User: The target is a bacterial nucleotidyltransferase domain-containing protein.

Target sequence: MKRIEDIDTGLKPQVIAAIRGVLLEYPEIESAILYGSRATGQWRRASDIDLTLTGKSLTYARLCEIDYELDELLLPWKIDLSILHQIKNPELVRRIEIDGVLLYEAHTKDETVTPSVSGNTS

Starting minibinder: SLRRILRRILRRIIRIYWFFRRVYEYYRRYFRRRGIPPDSPPGKLLKLIQNFLDDFAYQTEYFWDFFLRIDNEEILLIMVIFFAFLL

Backbone model:
């Protein structure tokens, strides 16, 4: 699956980092996949952020909590949040599989731990 | 604190924008199904609404780095007022 760093989504890196920062707080999330116009490069300035989460422990109640925390970021774009295994439209699932871009993955063997931010040391 | 209050107001403004965007999309599909001409009075109004929604998104994206990361309450207040005038 494509990595978000390799795709022009129209989102600044700090926006992506802010979204990842929220998702990090929920260990039930195994990954987050961006799809729709921003994943295919066909975005407009006002395009929604279409995001689906994976994780067998994810519940609707946790999805609502995650949605609330993402809303607190005060982004100008609406985040359309879902759980992949709960999507019933098979055409949508197929499009996510074809065009999806990996925005977040928990428990990666990250070759680079986020370096300590310069000026964020004690 | 004033910062928390201003962020709450800004969130409400953004959600009003999302609501208007949803209403716009409903009527755009409705106009397409009914064949309402784009150069008619209702078609021209729909185009005006589209232009406003696109401008709001552009302005919000442009200022996002300032008002979401800035600890200065005066700048945050100015942004809240600015976006309130857009609505």
């Amino acid at each position: 699956m494509k990595r978000i760093e390799d795709i022009d989504t129209g989102l600044k890196p700090q926006v992506i980092a802010a979204i990842r920062g929220v998702l990090l707080e929920y260990p039930e999330i195994e990954s987050a996949i961006l799809y729709g116009s921003r994943a295919t490069g066909q975005w407009r300035r006002a395009s929604d952020i279409d995001l689906t989460l994976t994780g067998k422990s994810l519940t609707y109640a946790r999805l609502c909590e995650i949605d609330y925390e993402l809303d607190e970021l005060l982004l100008p774009w609406k985040i359309d949040l879902s759980i992949l295994h709960q999507i019933k439209n098979p055409e949508l699932v197929r499009r996510i599989e074809i065009d999806g871009v990996l925005l977040y993955e928990a428990h990666t063997k990250d070759e680079t731990v986020t370096p300590s931010v310069s000026g964020n040391t004690s | 604190s004033l910062r928390r209050i201003l962020r709450r107001i800004l969130r409400r403004i953004i959600r009003i924008y999302w609501f208007f965007r949803r209403v716009y999309e409903y009527y755009r599909r409705y106009f397409r199904r009914r064949g309402i001409p784009p150069d008619s009075p209702p078609g021209k109004l729909l185009k005006l609404i589209q232009n406003f929604l696109d401008d709001f998104a552009y302005q919000t994206e442009y200022f996002w780095d300032f008002f979401l990361r800035i600890d200065n309450e005066e700048i945050l207040l100015i942004m809240v007022i600015f976006f309130a005038f857009l609505l």

All structures and mutation effects here are computed by a structure prediction model, not measured. What does R7Y/W18Y/R21I do to the binder?

Model: It scores below the starting design, which remains the current lead. The binder's R7 originally rests on target L74, and R21 on target A46, while W18 lies against target W77 and K78 and hydrogen-bonds to the P76 backbone. The model cannot place the variant reliably, so the three mutations' effects cannot be separated.

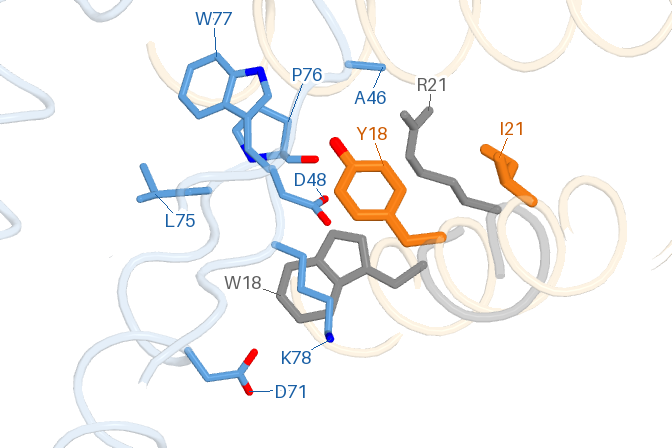
W18Y and R21I overlaid on the earlier pose near target A46 and P76 to K78, with old side chains gray, new ones orange and target residues blue. Here and below, any dashes link polar atoms that lie close in one sampled model; the text follows the consensus of the predictions, so the two can differ.

User: What about R15L/E61R?

Model: The pair is expected to hurt, and is dropped. It removes two salt bridges, from binder R15 to target D71 and from binder E61 to target R45. No dependable pose emerges, but leucine cannot pair with a charge, and an arginine at 61 may repel R45.

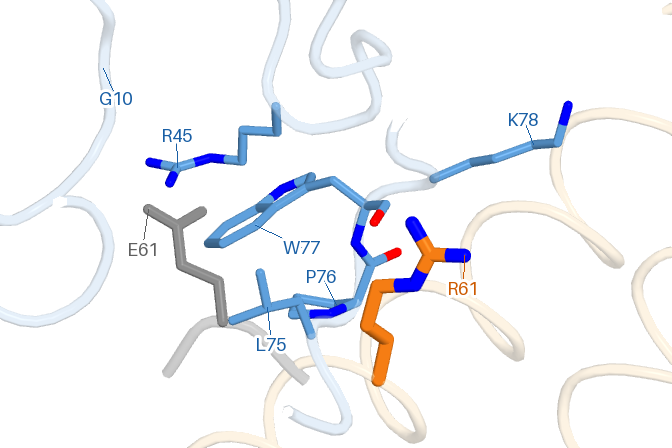
E61R overlaid on the earlier pose near target R45 and W77.

User: And R21N/L68I?

Model: This variant is far more likely to bind, by the model, and becomes the current lead. Where R21 simply leans on target A46, the shorter N21 hydrogen-bonds to the A46 backbone and to target R44. Binder Y24 and Q50 now touch R44 too, and D54 forms a salt bridge with it. Removing a positive charge may let the binder approach this arginine. Position 68 only grazes target L73 before and after, so N21 is the likelier cause, though it is not tested alone.

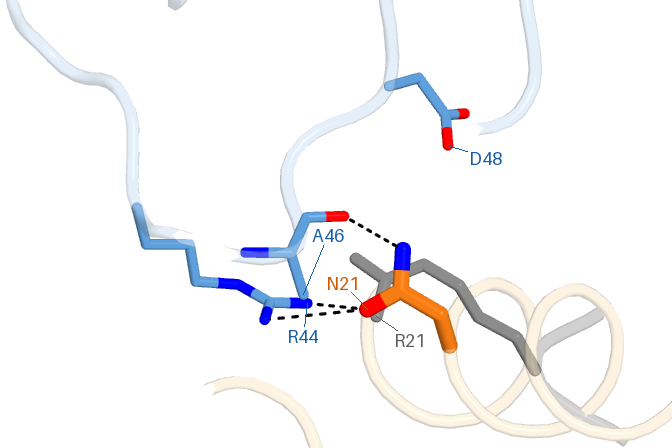
R21N with target R44, A46 and D48.

User: What happens with N21Y on that background?

Model: It scores below the current lead, so N21 stays. The tyrosine lies against target R45 in place of asparagine's hydrogen bonds, and the binder shifts. Its R4 and R8 gain salt bridges at target D71 and E72, but R7 and R11 lose bonds to E72, and I14 leaves target L74. The ring may be too bulky for the previous fit.

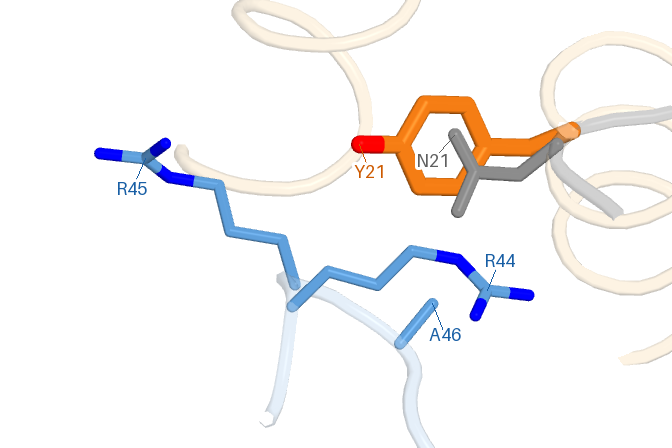
N21Y near target R44, R45 and A46, with the old binder overlaid on the new pose.

User: How does D54P fare?

Model: It is expected to hurt badly and is discarded. In the binder's second helix, D54 touches target R44 and R45, pairs with R44's charge and hydrogen-bonds to the A46 backbone. Proline lacks both that charge and the backbone NH a helix needs. With no trustworthy pose, lost contacts and a distorted helix are both plausible causes.

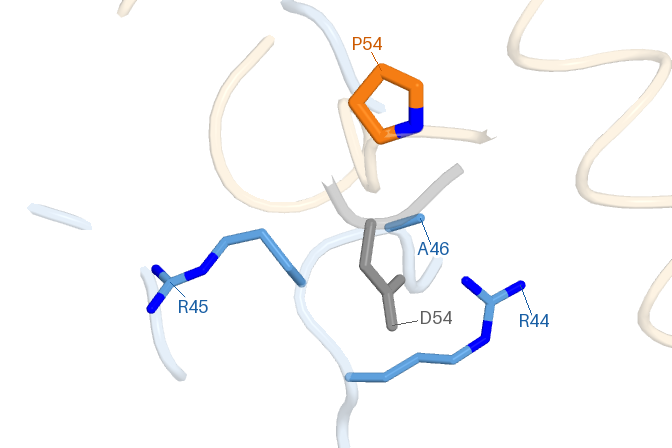
D54P overlaid on the earlier pose near target R44, R45 and A46.

User: What about E25F/W64T?

Model: The variant falls far below the current lead, and its placement is uncertain. Binder E25 gives up a salt bridge with target R44. Binder W64 covers target Q14, V15, A18 and L75 and hydrogen-bonds to the L73 backbone, a span that threonine is probably too small to cover. Either loss could contribute, and neither mutation is kept.

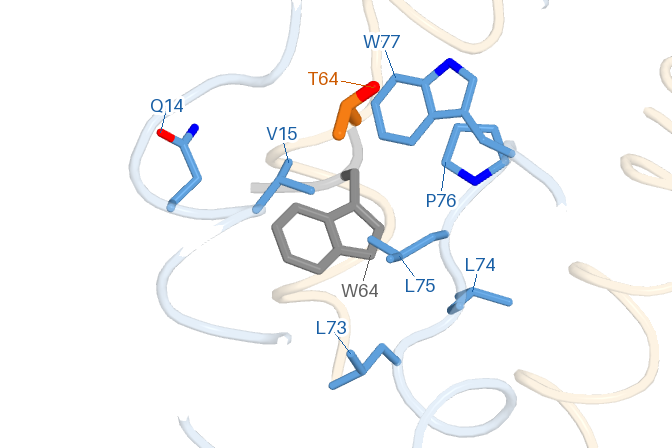
W64T with target Q14, V15 and L73 to W77.

User: And T60L?

Model: It is expected to help, and joins the current lead. Both side chains sit against target P76, but leucine is larger and wholly nonpolar, so it probably suits the proline ring better. The gain comes even though binder N21 loses its hydrogen bonds to target R44 and A46, suggesting those bonds are dispensable.

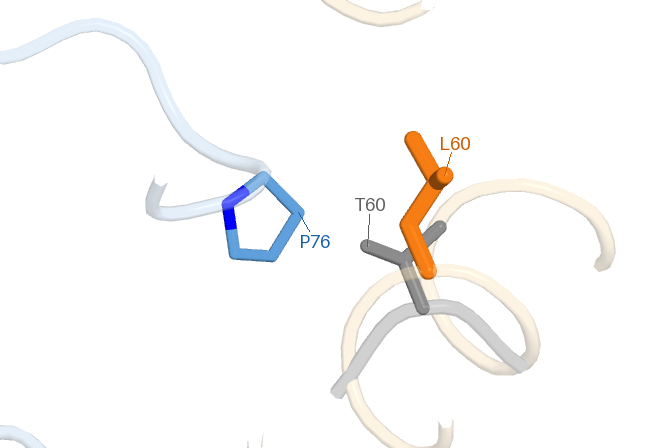
T60L beside target P76.

User: What does R11F/I14A do?

Model: By the model, it makes binding much less likely, so both are rejected. Binder R11 forms salt bridges with target D71 and E72, and both R11 and I14 press on target L74. The variant has no clear pose, but phenylalanine cannot replace the charge and alanine offers L74 little surface.

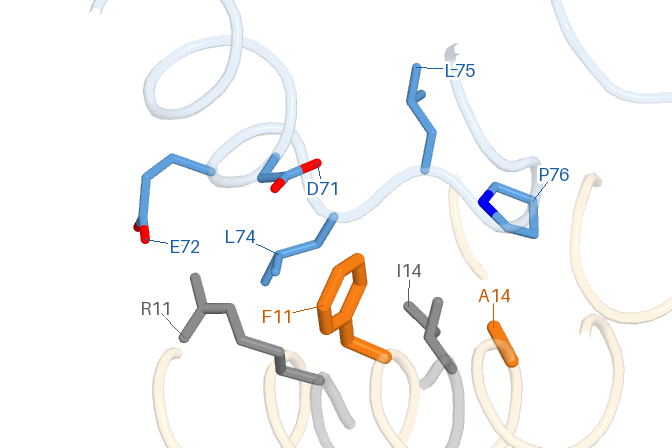
R11F and I14A near target D71, E72 and L74.

User: How about R11W/Y24D/W64I?

Model: This scores far below the current lead, which stands. The binder loses R11's charge opposite target D71 and E72, Y24's ring against target R44, and W64's broad cover around target V15 and L75. The model settles on no convincing arrangement, and no single mutation can be blamed.

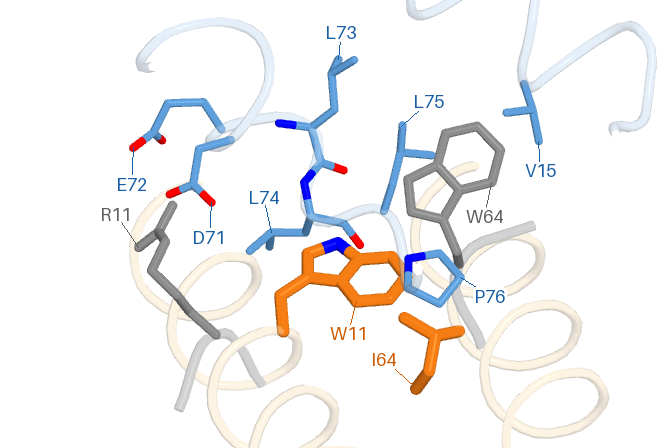
R11W and W64I overlaid on the earlier pose near target V15, D71, E72 and L75.

User: And Y24S/A57L/D65H?

Model: It scores above the current lead and replaces it, carrying all three mutations forward. Binder L57 keeps alanine's contacts with target R45 and A46 and also reaches P76. H65 still touches target Q14, without aspartate's hydrogen bond. S24 lets go of target R44, as does binder Q50, while D54 loses its R44 salt bridge and its packing on R45. Binder R28 also ends up near R44's like charge. Extra nonpolar contact from L57 may outweigh these costs, but its share is not isolated.

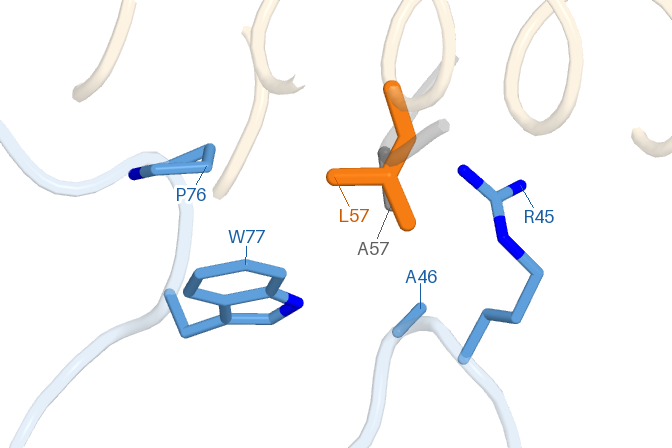
A57L with target R45, A46, P76 and W77.

User: What happens with N21Y/D39S/K47E?

Model: The combination is expected to hurt severely and is set aside. Binder N21 now only brushes target A46, while D39, in a loop, and K47, in the second helix, have no lasting target contact. With no reliable pose, contacts do not explain the drop, although N21Y also scores lower on its own earlier.

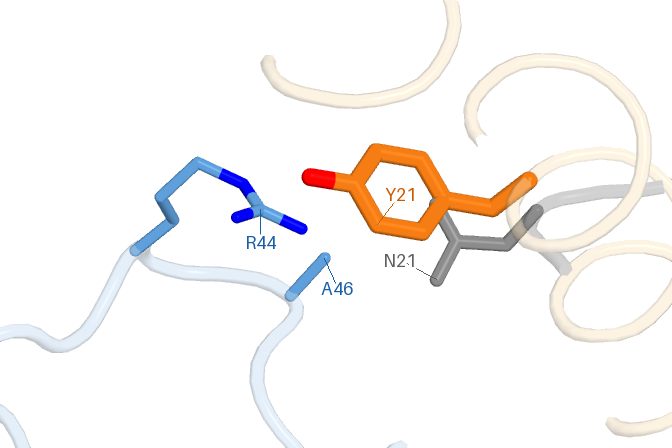
N21Y overlaid on the earlier pose near target R44 and A46.

User: What about E25Q/E61Y/H65W?

Model: It is much less likely to bind, by the model, and is not adopted. Binder position 25 hardly meets target R44 either way. Y61 trades the salt bridge with target R45 for contact with V15 and P76, while still touching W77. W65 takes over the target patch of Q14, V15, A18 and L75, as binder W64 loses Q14 and V15 and L60 loses P76. Binder N21 and D54 regain their bonds to R44, but the new rings seem to displace useful contacts.

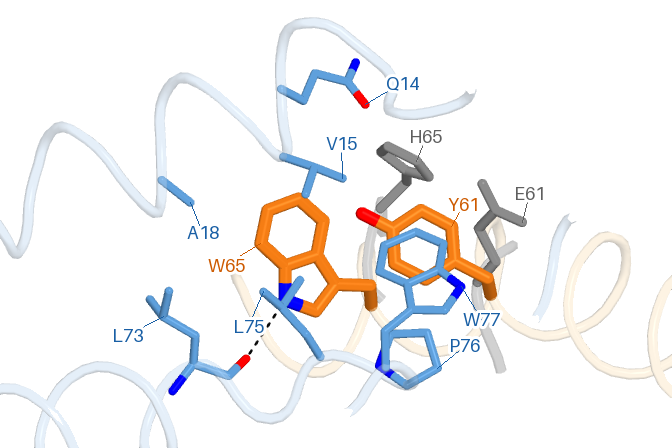
H65W and E61Y near target Q14, V15, A18 and L75 to W77.

User: And L10Y/I14T/D54S?

Model: The variant lands far below the current lead and is dropped. Binder L10 skims target L74, I14 sits against it, and D54 has a backbone hydrogen bond to target R45. Threonine may make a poorer partner for L74, but without a credible pose the cause stays open.

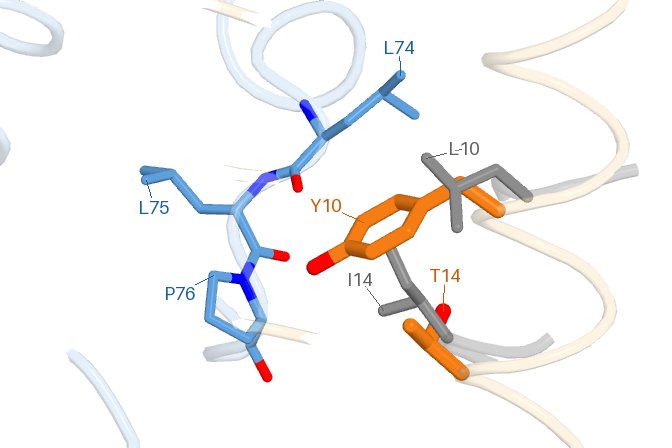
I14T and L10Y overlaid on the earlier pose near target L74, L75 and P76.

User: How does Y58D/H65E do?

Model: It is expected to hurt greatly, so the current lead holds. Binder Y58's packing on target R45 becomes a salt bridge, and position 65 swaps contact with target Q14 for a salt bridge with K12. However, the binder shifts, with R7 and R11 losing target E72 as R4 and R8 take it up. The new charge pairs apparently do not make up for the earlier fit.

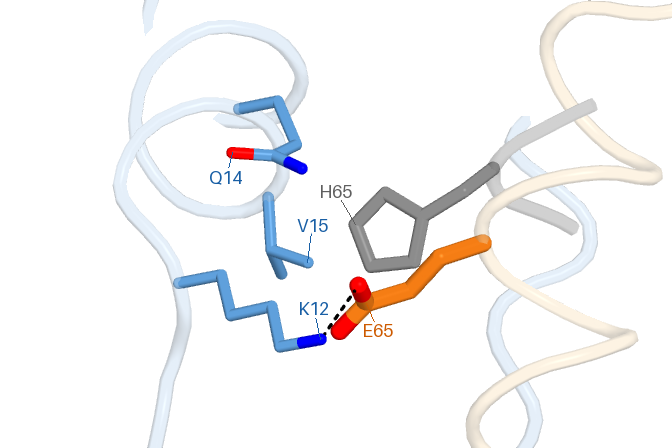
H65E with target K12, Q14 and V15.

User: What about W18R/H65E?

Model: This scores below the current lead and is not kept. Binder R18 pairs with target D71, hydrogen-bonds to the backbone of L75, P76 and W77, and still touches K78. E65 again pairs with target K12, and binder I14 gains target P76. But tryptophan's packing on W77 is gone, and binder R11 loses D71, perhaps through competition with R18. Either mutation could be responsible.

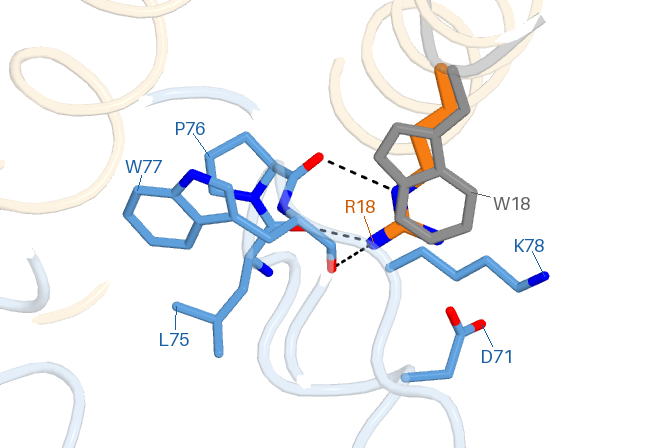
W18R with target D71 and L75 to K78.

User: And W64S?

Model: The binder is less likely to bind, by the model, so W64 stays. Serine hydrogen-bonds to the target's L74 backbone, and binder F67 gains contact with L74, but tryptophan's cover of target Q14, V15, A18 and L75 and its bond to L73 disappear. This single mutation suggests that the large ring matters, consistent with the variants containing W64T and W64I.

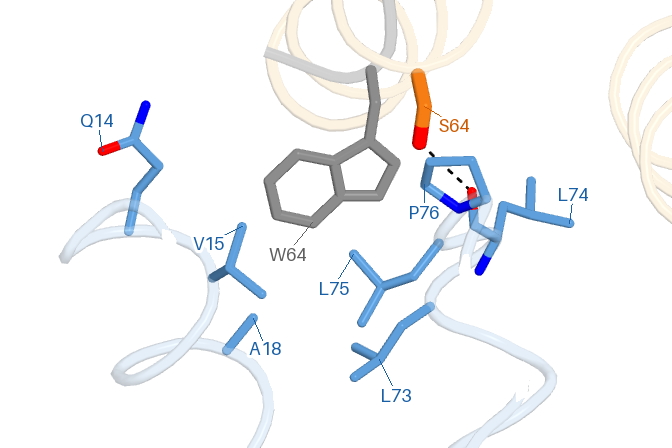
W64S with target Q14, V15, A18 and L73 to P76.

User: Which design comes out best, and what does this target want from a binder?

Model: The best carries R21N/Y24S/A57L/T60L/D65H/L68I. It scores far above the start, with a confidently predicted interface.

Final sequence: SLRRILRRILRRIIRIYWFFNRVSEYYRRYFRRRGIPPDSPPGKLLKLIQNFLDDFLYQLEYFWHFFIRIDNEEILLIMVIFFAFLL

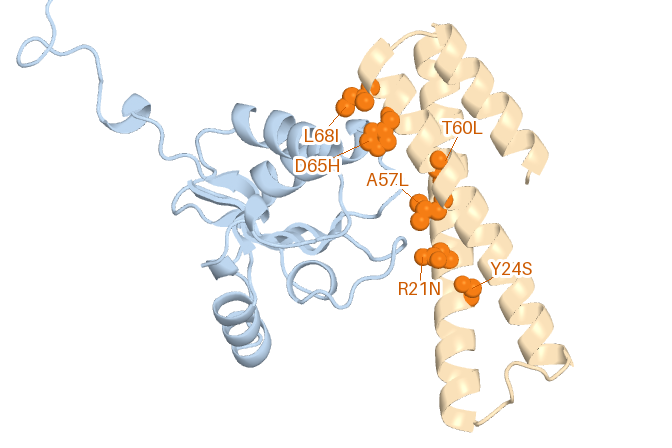
The final complex, with the target pale blue, the binder pale orange and side chains that differ from the start as orange spheres.

The predictions favor two helices that cover the target's L74 to W77 loop with large, mostly nonpolar side chains. On the binder, that means I14 against L74, W18 along W77 and K78, leucines at 57 and 60 against P76, and W64 across V15 and L75. Single mutations support L60 and W64, while the others rest on contacts and combined changes.

Around this core, they favor binder arginines at 7, 11 and 15 facing target D71 and E72, and binder E61 and Y58 beside target R45. At binder position 21, near target R44 and A46, small, neutral asparagine fares best among the residues tried.

The predictions argue against tyrosine at 21, proline at 54, a smaller side chain at 64 and, less directly, added rings at 61 and 65. They also caution against trading established packing for extra salt bridges, since several variants gain such pairs and still score lower.